Changes to an antibody Fv against a bacterial anti-sigma factor antagonist

The target is a bacterial anti-sigma factor antagonist.

Target sequence: MEMTISKERQTTIFTLKGRLDSNTAPQFEKQLHDFLVAPSSHLVFDFDDLEYISSAGLRIILNTAKAYNSSPYRFVACAMQEHVQEVFEISGFDSFITIHRSVDESLAALNEE

Starting Fv, numbered sequentially along each chain: VH: QVQLVQSGAEVKKPGSSVKVSCKASGYTFTSKVMHWVRQAPGQGLEWMGWIYPRRGRTQYNEKFKGRVTITADKSTSTAYMELSSLRSEDTAVYYCARFPYAAFYWGQGTTVTVSS VL: DIQMTQSPSSLSASVGDRVTITCKASQNDGLLPAWYQQKPGKAPKSLISSFPWLSSGVPSRFSGSGSGTDFTLTISSLQPEDFATYFCQQMDFYTLTFGQGTKVEIK

All structures and outcomes here are computed, and none comes from a binding measurement.

The first trial applies heavy Tyr52Trp/light Phe93Asn to the starting design, which is the template (the best design so far), and predicted binding is sharply down. In the template, heavy Tyr52 of CDR-H2 lies against target Glu86, Glu89 and Ile90 and hydrogen-bonds to Glu89. Light Phe93 of CDR-L3 rests among target Ser55, Leu58, Arg59 and Phe93. The variant cannot be placed reliably, so either the bulkier indole or the loss of the phenyl ring could be responsible.

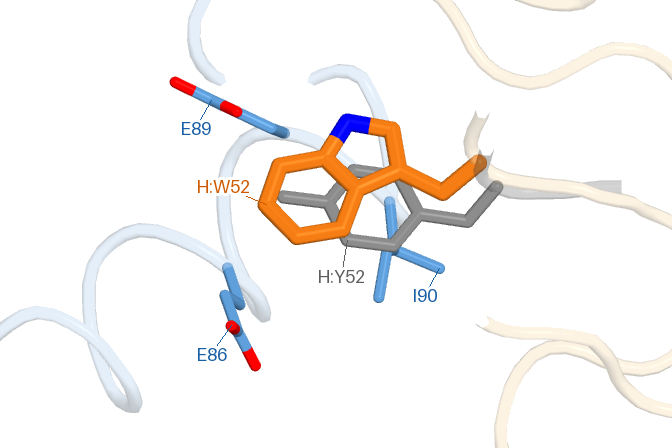
Heavy Tyr52Trp near target Glu86, Glu89 and Ile90, with the old side chain gray, the new one orange and target residues blue. Each close-up shows one of several predicted models, with close polar atoms joined by dashes; the text follows the consensus of the predictions, so the two can differ.

The verdict on heavy Arg55Ser/Ala102Val is essentially unchanged predicted binding. Serine replaces a salt bridge to target Glu86 with a hydrogen bond, and valine gives up alanine's faint contact with target Ser95. That salt bridge appears dispensable, and the template stays.

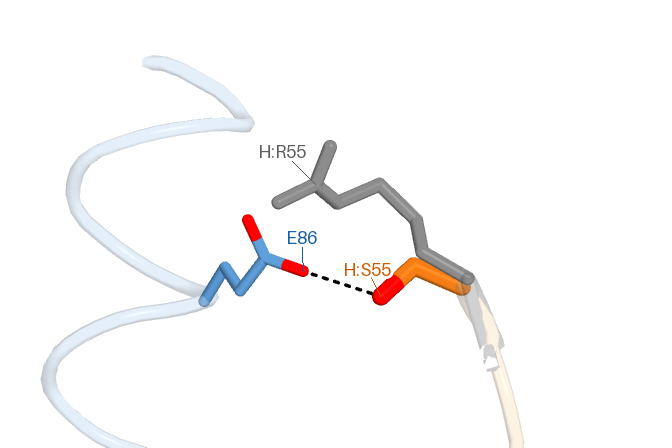
Heavy Arg55Ser beside target Glu86.

Heavy Tyr52Met/Arg57Leu with light Asp29Ser is predicted to bind on par with the template. Methionine loses the hydrogen bond to target Glu89 but still covers Glu86 and Ile90. Heavy Leu57 leaves target Ile90, light Ser29 makes a backbone-mediated hydrogen bond with target Arg59, and heavy Arg54 gains a salt bridge to target Glu82. Gains may offset losses, and the changes are not kept.

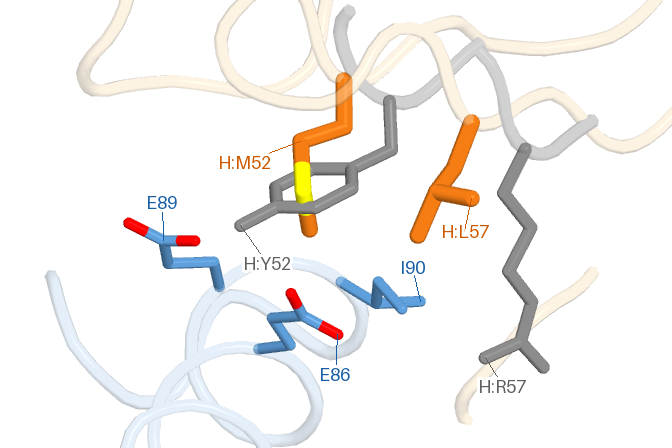
Heavy Tyr52Met/Arg57Leu with target Glu86, Glu89 and Ile90.

Heavy Tyr101Asn makes the Fv an equivalent binder in the prediction. The CDR-H3 tyrosine covers target Gly92, Phe93 and Phe96, whereas asparagine only grazes Gly92 and Ser95. Light Trp53 now reaches target Phe96, which may compensate for the missing ring. The template is retained.

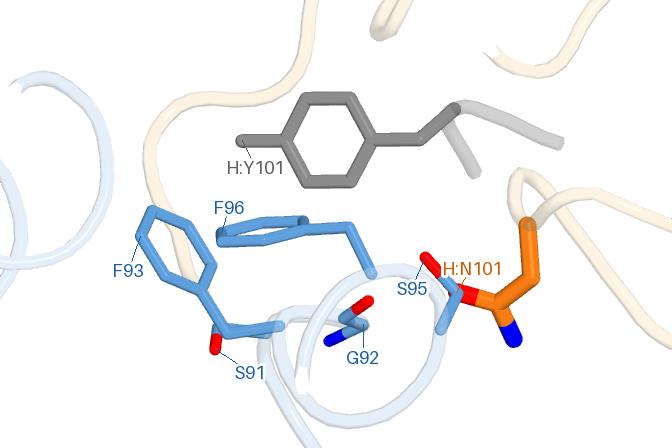
Heavy Tyr101Asn with target Ser91, Gly92, Phe93, Ser95 and Phe96.

With light Tyr94Asn, predicted affinity stays about where it was. The tyrosine leans on target Ile90, while asparagine finds no lasting partner. Heavy Val33, Trp50, Tyr52 and Arg57 also surround that isoleucine, which may make the ring expendable. The template stays.

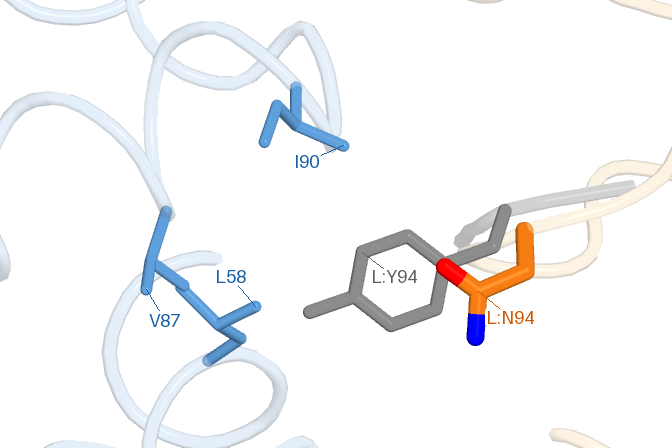
Light Tyr94Asn with target Leu58, Val87 and Ile90.

With heavy Val33Asn/Arg55Lys, the Fv is predicted to grip the target far worse, and no dependable complex emerges. Lysine keeps the charge that pairs with target Glu86, at a position that has already tolerated serine. Suspicion therefore falls on the polar asparagine replacing valine against target Ile90, though neither change is tested alone.

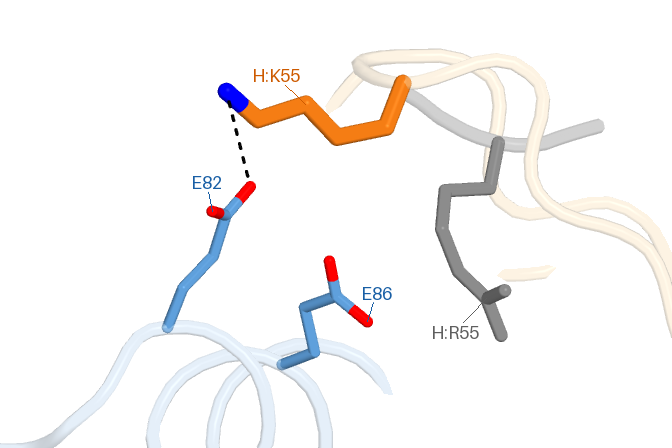
Heavy Arg55Lys near target Glu82 and Glu86.

For heavy Tyr52Asp, predicted binding is steeply down, again without a trustworthy placement. This single change removes the ring from target Ile90 and would put a negative charge beside target Glu86 and Glu89. Lost nonpolar contact and repulsion are both plausible causes.

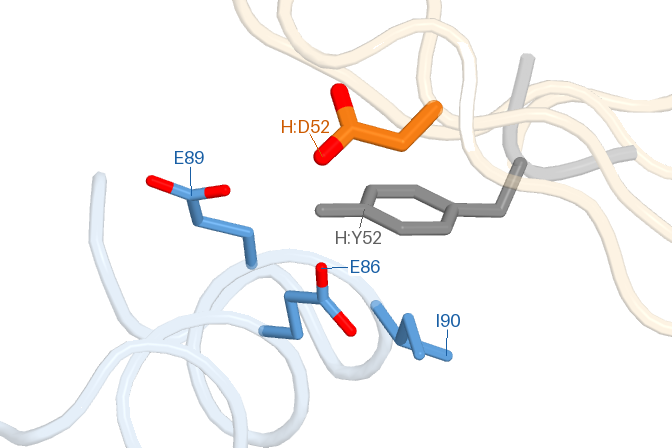
Heavy Tyr52Asp with target Glu86, Glu89 and Ile90.

The verdict on heavy Phe99Met/Pro100Asn is improved predicted binding. In CDR-H3, neither residue at position 99 holds a consistent target contact. Proline only skims target Ser91, Gly92 and Ser95, while asparagine settles against Ser95. Elsewhere, heavy Arg54 gains contact with target Glu86, and light Phe51 moves from target Leu62 to Ala65 and Lys66. Removing proline may let the loop fit better, but the credit belongs to the pair, which enters the template.

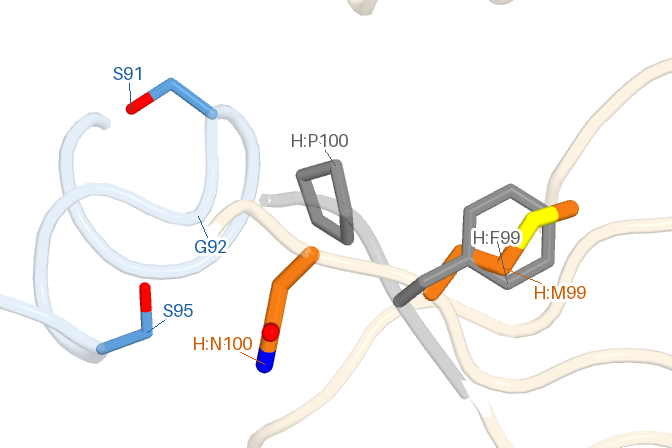
Heavy Phe99Met/Pro100Asn with target Ser91, Gly92 and Ser95.

Heavy Arg54Lys with light Leu31Ile/Phe93Leu is predicted to bind more weakly than the template. Lysine keeps the salt bridge to target Glu89 but loses contact with Glu86. Light Ile31 barely reaches target Leu62, where leucine sat firmly, and light Leu93 makes only glancing contacts around target Ser55 and Leu58. The Fv shifts on the target, perhaps because both light-chain contacts loosen together.

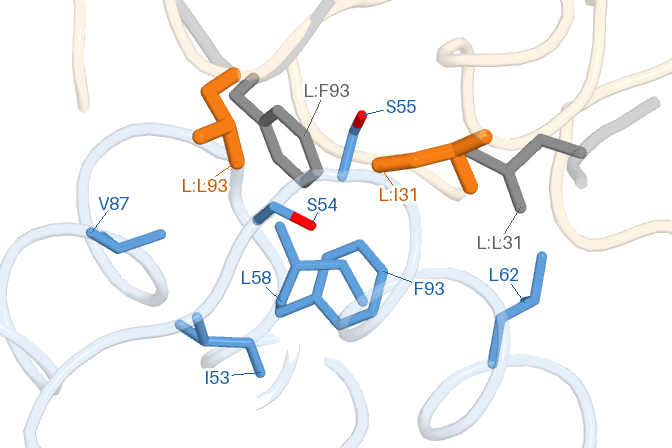
Light Leu31Ile/Phe93Leu, with the old binder laid onto the new pose, among target Ile53, Ser54, Ser55, Leu58, Leu62, Val87 and Phe93.

Heavy Asn100Tyr makes the Fv a poorer binder in the prediction. Tyrosine only brushes target Ser95, against which asparagine fitted, and neighbouring heavy Tyr101 loses target Gly92 and Phe93. The large ring probably disturbs how the loop sits.

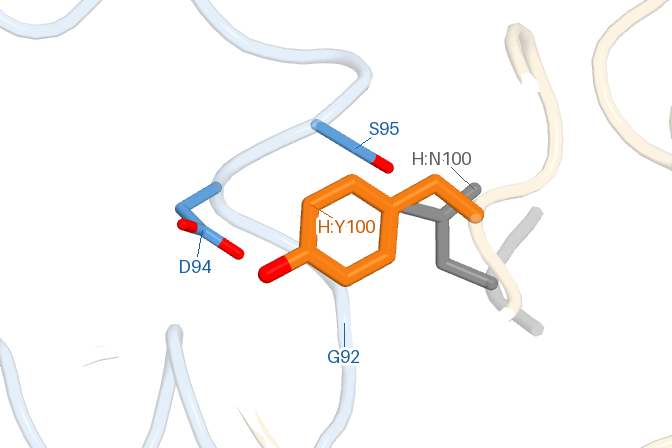
Heavy Asn100Tyr with target Gly92, Asp94 and Ser95.

With heavy Ser31Thr, predicted affinity rises. The CDR-H1 serine is barely within reach of target Glu89 and Asp94, whereas threonine rests against Glu89. Its extra methyl group probably fills a small gap while the hydroxyl is preserved. The change joins the template.

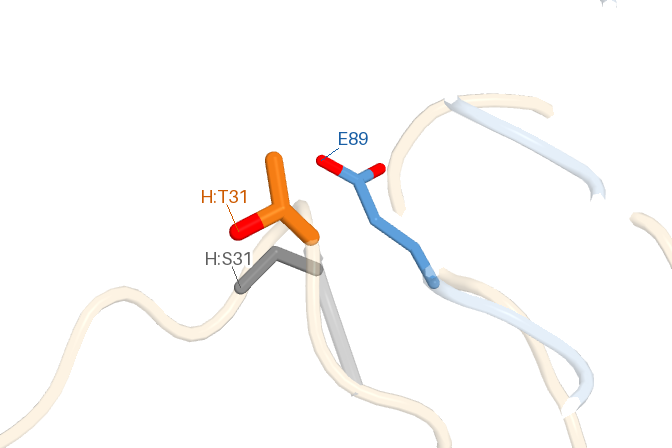
Heavy Ser31Thr beside target Glu89.

With heavy Arg57Tyr/light Phe93Leu, the Fv is predicted to grip the target about the same. Tyrosine takes over arginine's contact with target Ile90. Leucine this time holds target Ser55, Leu58 and Phe93, and although it loses Arg59, light Asp92 forms a salt bridge there. Leucine can evidently serve at light 93 in some settings, but the template is unchanged.

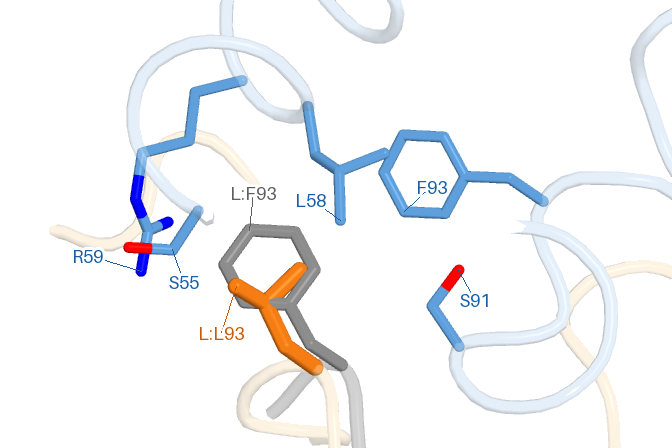
Light Phe93Leu with target Ser55, Leu58, Arg59, Ser91 and Phe93.

For heavy Tyr101Gln/light Phe93Tyr, predicted binding is down. Glutamine keeps target Gly92 and Phe93 and hydrogen-bonds to the backbone of Ser91, but lets go of Phe96. Light Tyr93 loses target Arg59, while light Gly30 and Leu31 lose target Lys66 and Leu62, respectively. Since heavy 101 tolerated asparagine earlier, the added hydroxyl at light 93 may be the problem, but the effects are not separated.

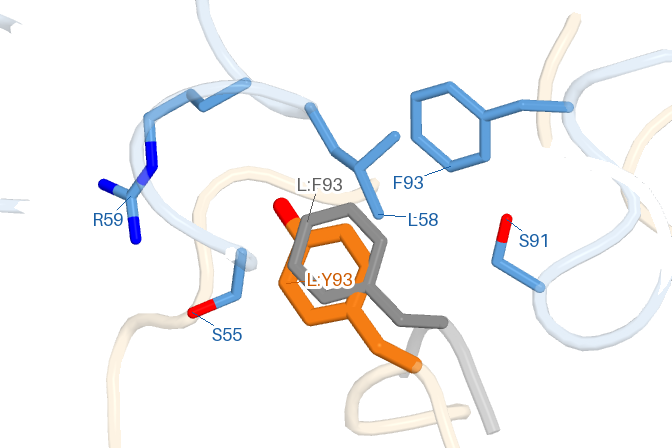
Light Phe93Tyr with target Ser55, Leu58, Arg59, Ser91 and Phe93.

The verdict on heavy Lys32His/Tyr52Asn with light Trp53Tyr is greatly reduced predicted binding. Histidine trades the salt bridge to target Asp94 for contact with Gly92. Asparagine hydrogen-bonds to target Glu86 and Glu89 but leaves Ile90, and light Tyr53 adds a hydrogen bond to target Lys66. The Fv shifts, and heavy Arg57 also leaves target Ile90. The new polar contacts apparently cannot replace the lost salt bridge and nonpolar cover.

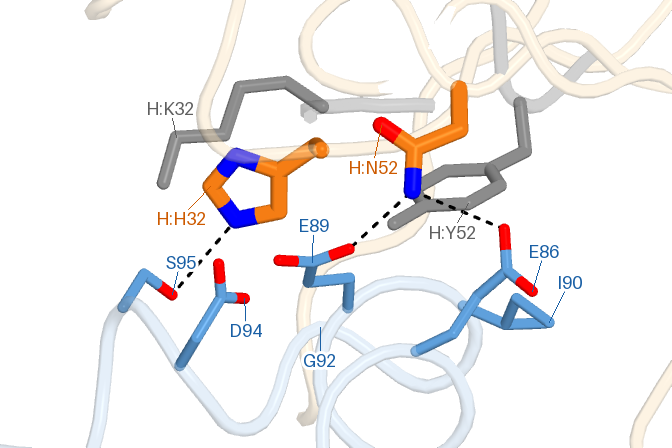
Heavy Lys32His/Tyr52Asn with target Glu86, Glu89, Ile90, Gly92, Asp94 and Ser95.

Heavy Arg54Lys with light Phe51Val/Leu96Ser is predicted to bind more strongly than the template. In this template heavy Arg54 pairs with target Glu82, and lysine bridges both Glu82 and Glu86. Light Val51 in CDR-L2 keeps target Phe96 but releases Ala65 and Lys66, while light Trp53 picks up Ala65 and light Leu54 picks up Phe96. Light 96 has no persistent target contact before or after. Better charge pairing or a resettled CDR-L2 could explain the gain, though Arg54Lys also appeared in an earlier losing combination. All three changes are carried forward.

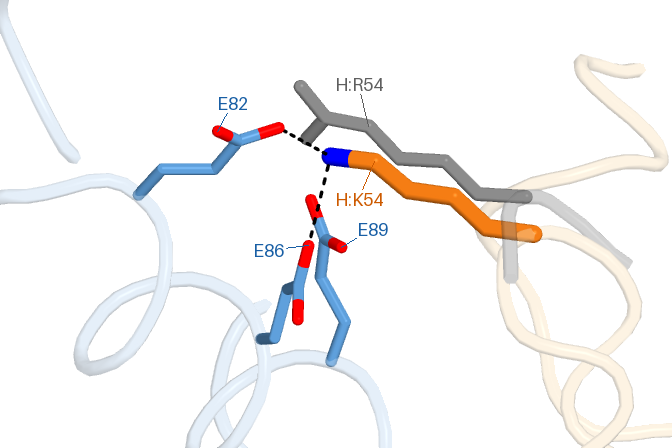
Heavy Arg54Lys with target Glu82, Glu86 and Glu89.

Heavy Tyr101Glu makes the Fv a poorer binder in the prediction. The ring's contacts with target Gly92, Phe93 and Phe96 give way to a hydrogen bond between backbones at target Ser95, and heavy Asn100 loses its hold on that serine. Neutral asparagine was tolerated in the starting design, so the cost may come from a negative charge near this hydrophobic patch and target Asp94.

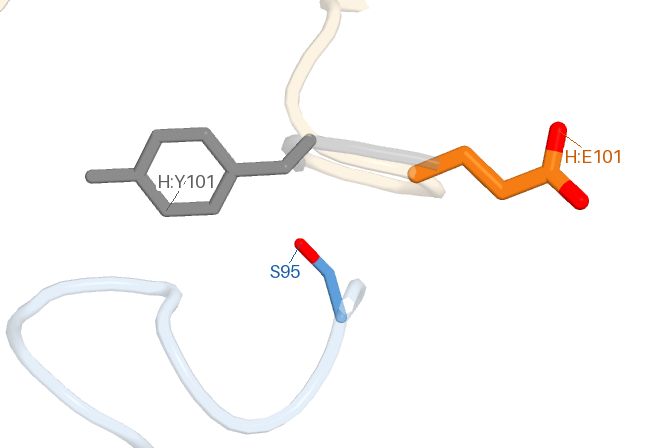
Heavy Tyr101Glu beside target Ser95, with the old binder laid onto the new pose.

The best design carries heavy Ser31Thr/Arg54Lys/Phe99Met/Pro100Asn and light Phe51Val/Leu96Ser. It is predicted to bind far better than the starting Fv, with a confidently modelled interface.

Final sequence: VH: QVQLVQSGAEVKKPGSSVKVSCKASGYTFTTKVMHWVRQAPGQGLEWMGWIYPKRGRTQYNEKFKGRVTITADKSTSTAYMELSSLRSEDTAVYYCARMNYAAFYWGQGTTVTVSS VL: DIQMTQSPSSLSASVGDRVTITCKASQNDGLLPAWYQQKPGKAPKSLISSVPWLSSGVPSRFSGSGSGTDFTLTISSLQPEDFATYFCQQMDFYTSTFGQGTKVEIK

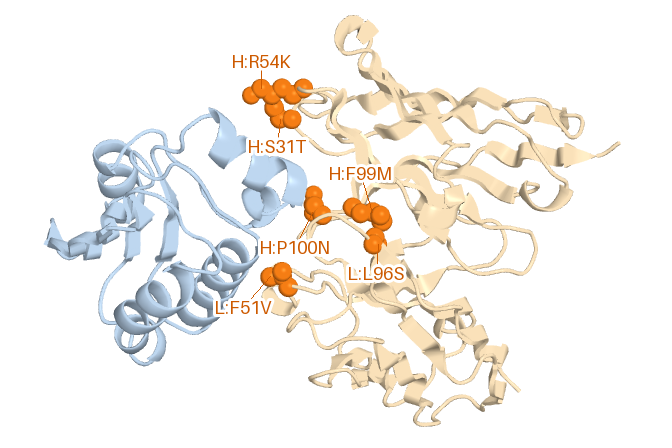
The final complex, with the target pale blue, the binder pale orange and side chains that differ from the start as orange spheres.

The predictions favor nonpolar cover over target Ile90, supplied by heavy Val33, Trp50, Tyr52 and Arg57, with light Tyr94 expendable. Heavy 52 suits tyrosine, and methionine is tolerated in combination. Around this centre they favor positive side chains facing the target's acids: heavy Lys32 at Asp94, and heavy Lys54 and the more replaceable Arg55 at Glu82 and Glu86. Modest polar residues suit the edges, with heavy Thr31 against target Glu89 and heavy Asn100 against target Ser95.

The remaining surface is mostly served by hydrophobic side chains. Light Phe93, or in one setting leucine, meets target Leu58 and Phe93. Heavy Tyr101 and light Val51 and Leu54 gather around target Phe96, and light Trp53 lies along target Ala65, Lys66 and Asn69. The predictions argue most directly against aspartate at heavy 52, glutamate at heavy 101 and tyrosine at heavy 100. Less certainly, because these changes come only in combinations, they also disfavor asparagine at heavy 33 or 52, tryptophan at heavy 52, histidine at heavy 32, and asparagine or tyrosine at light 93.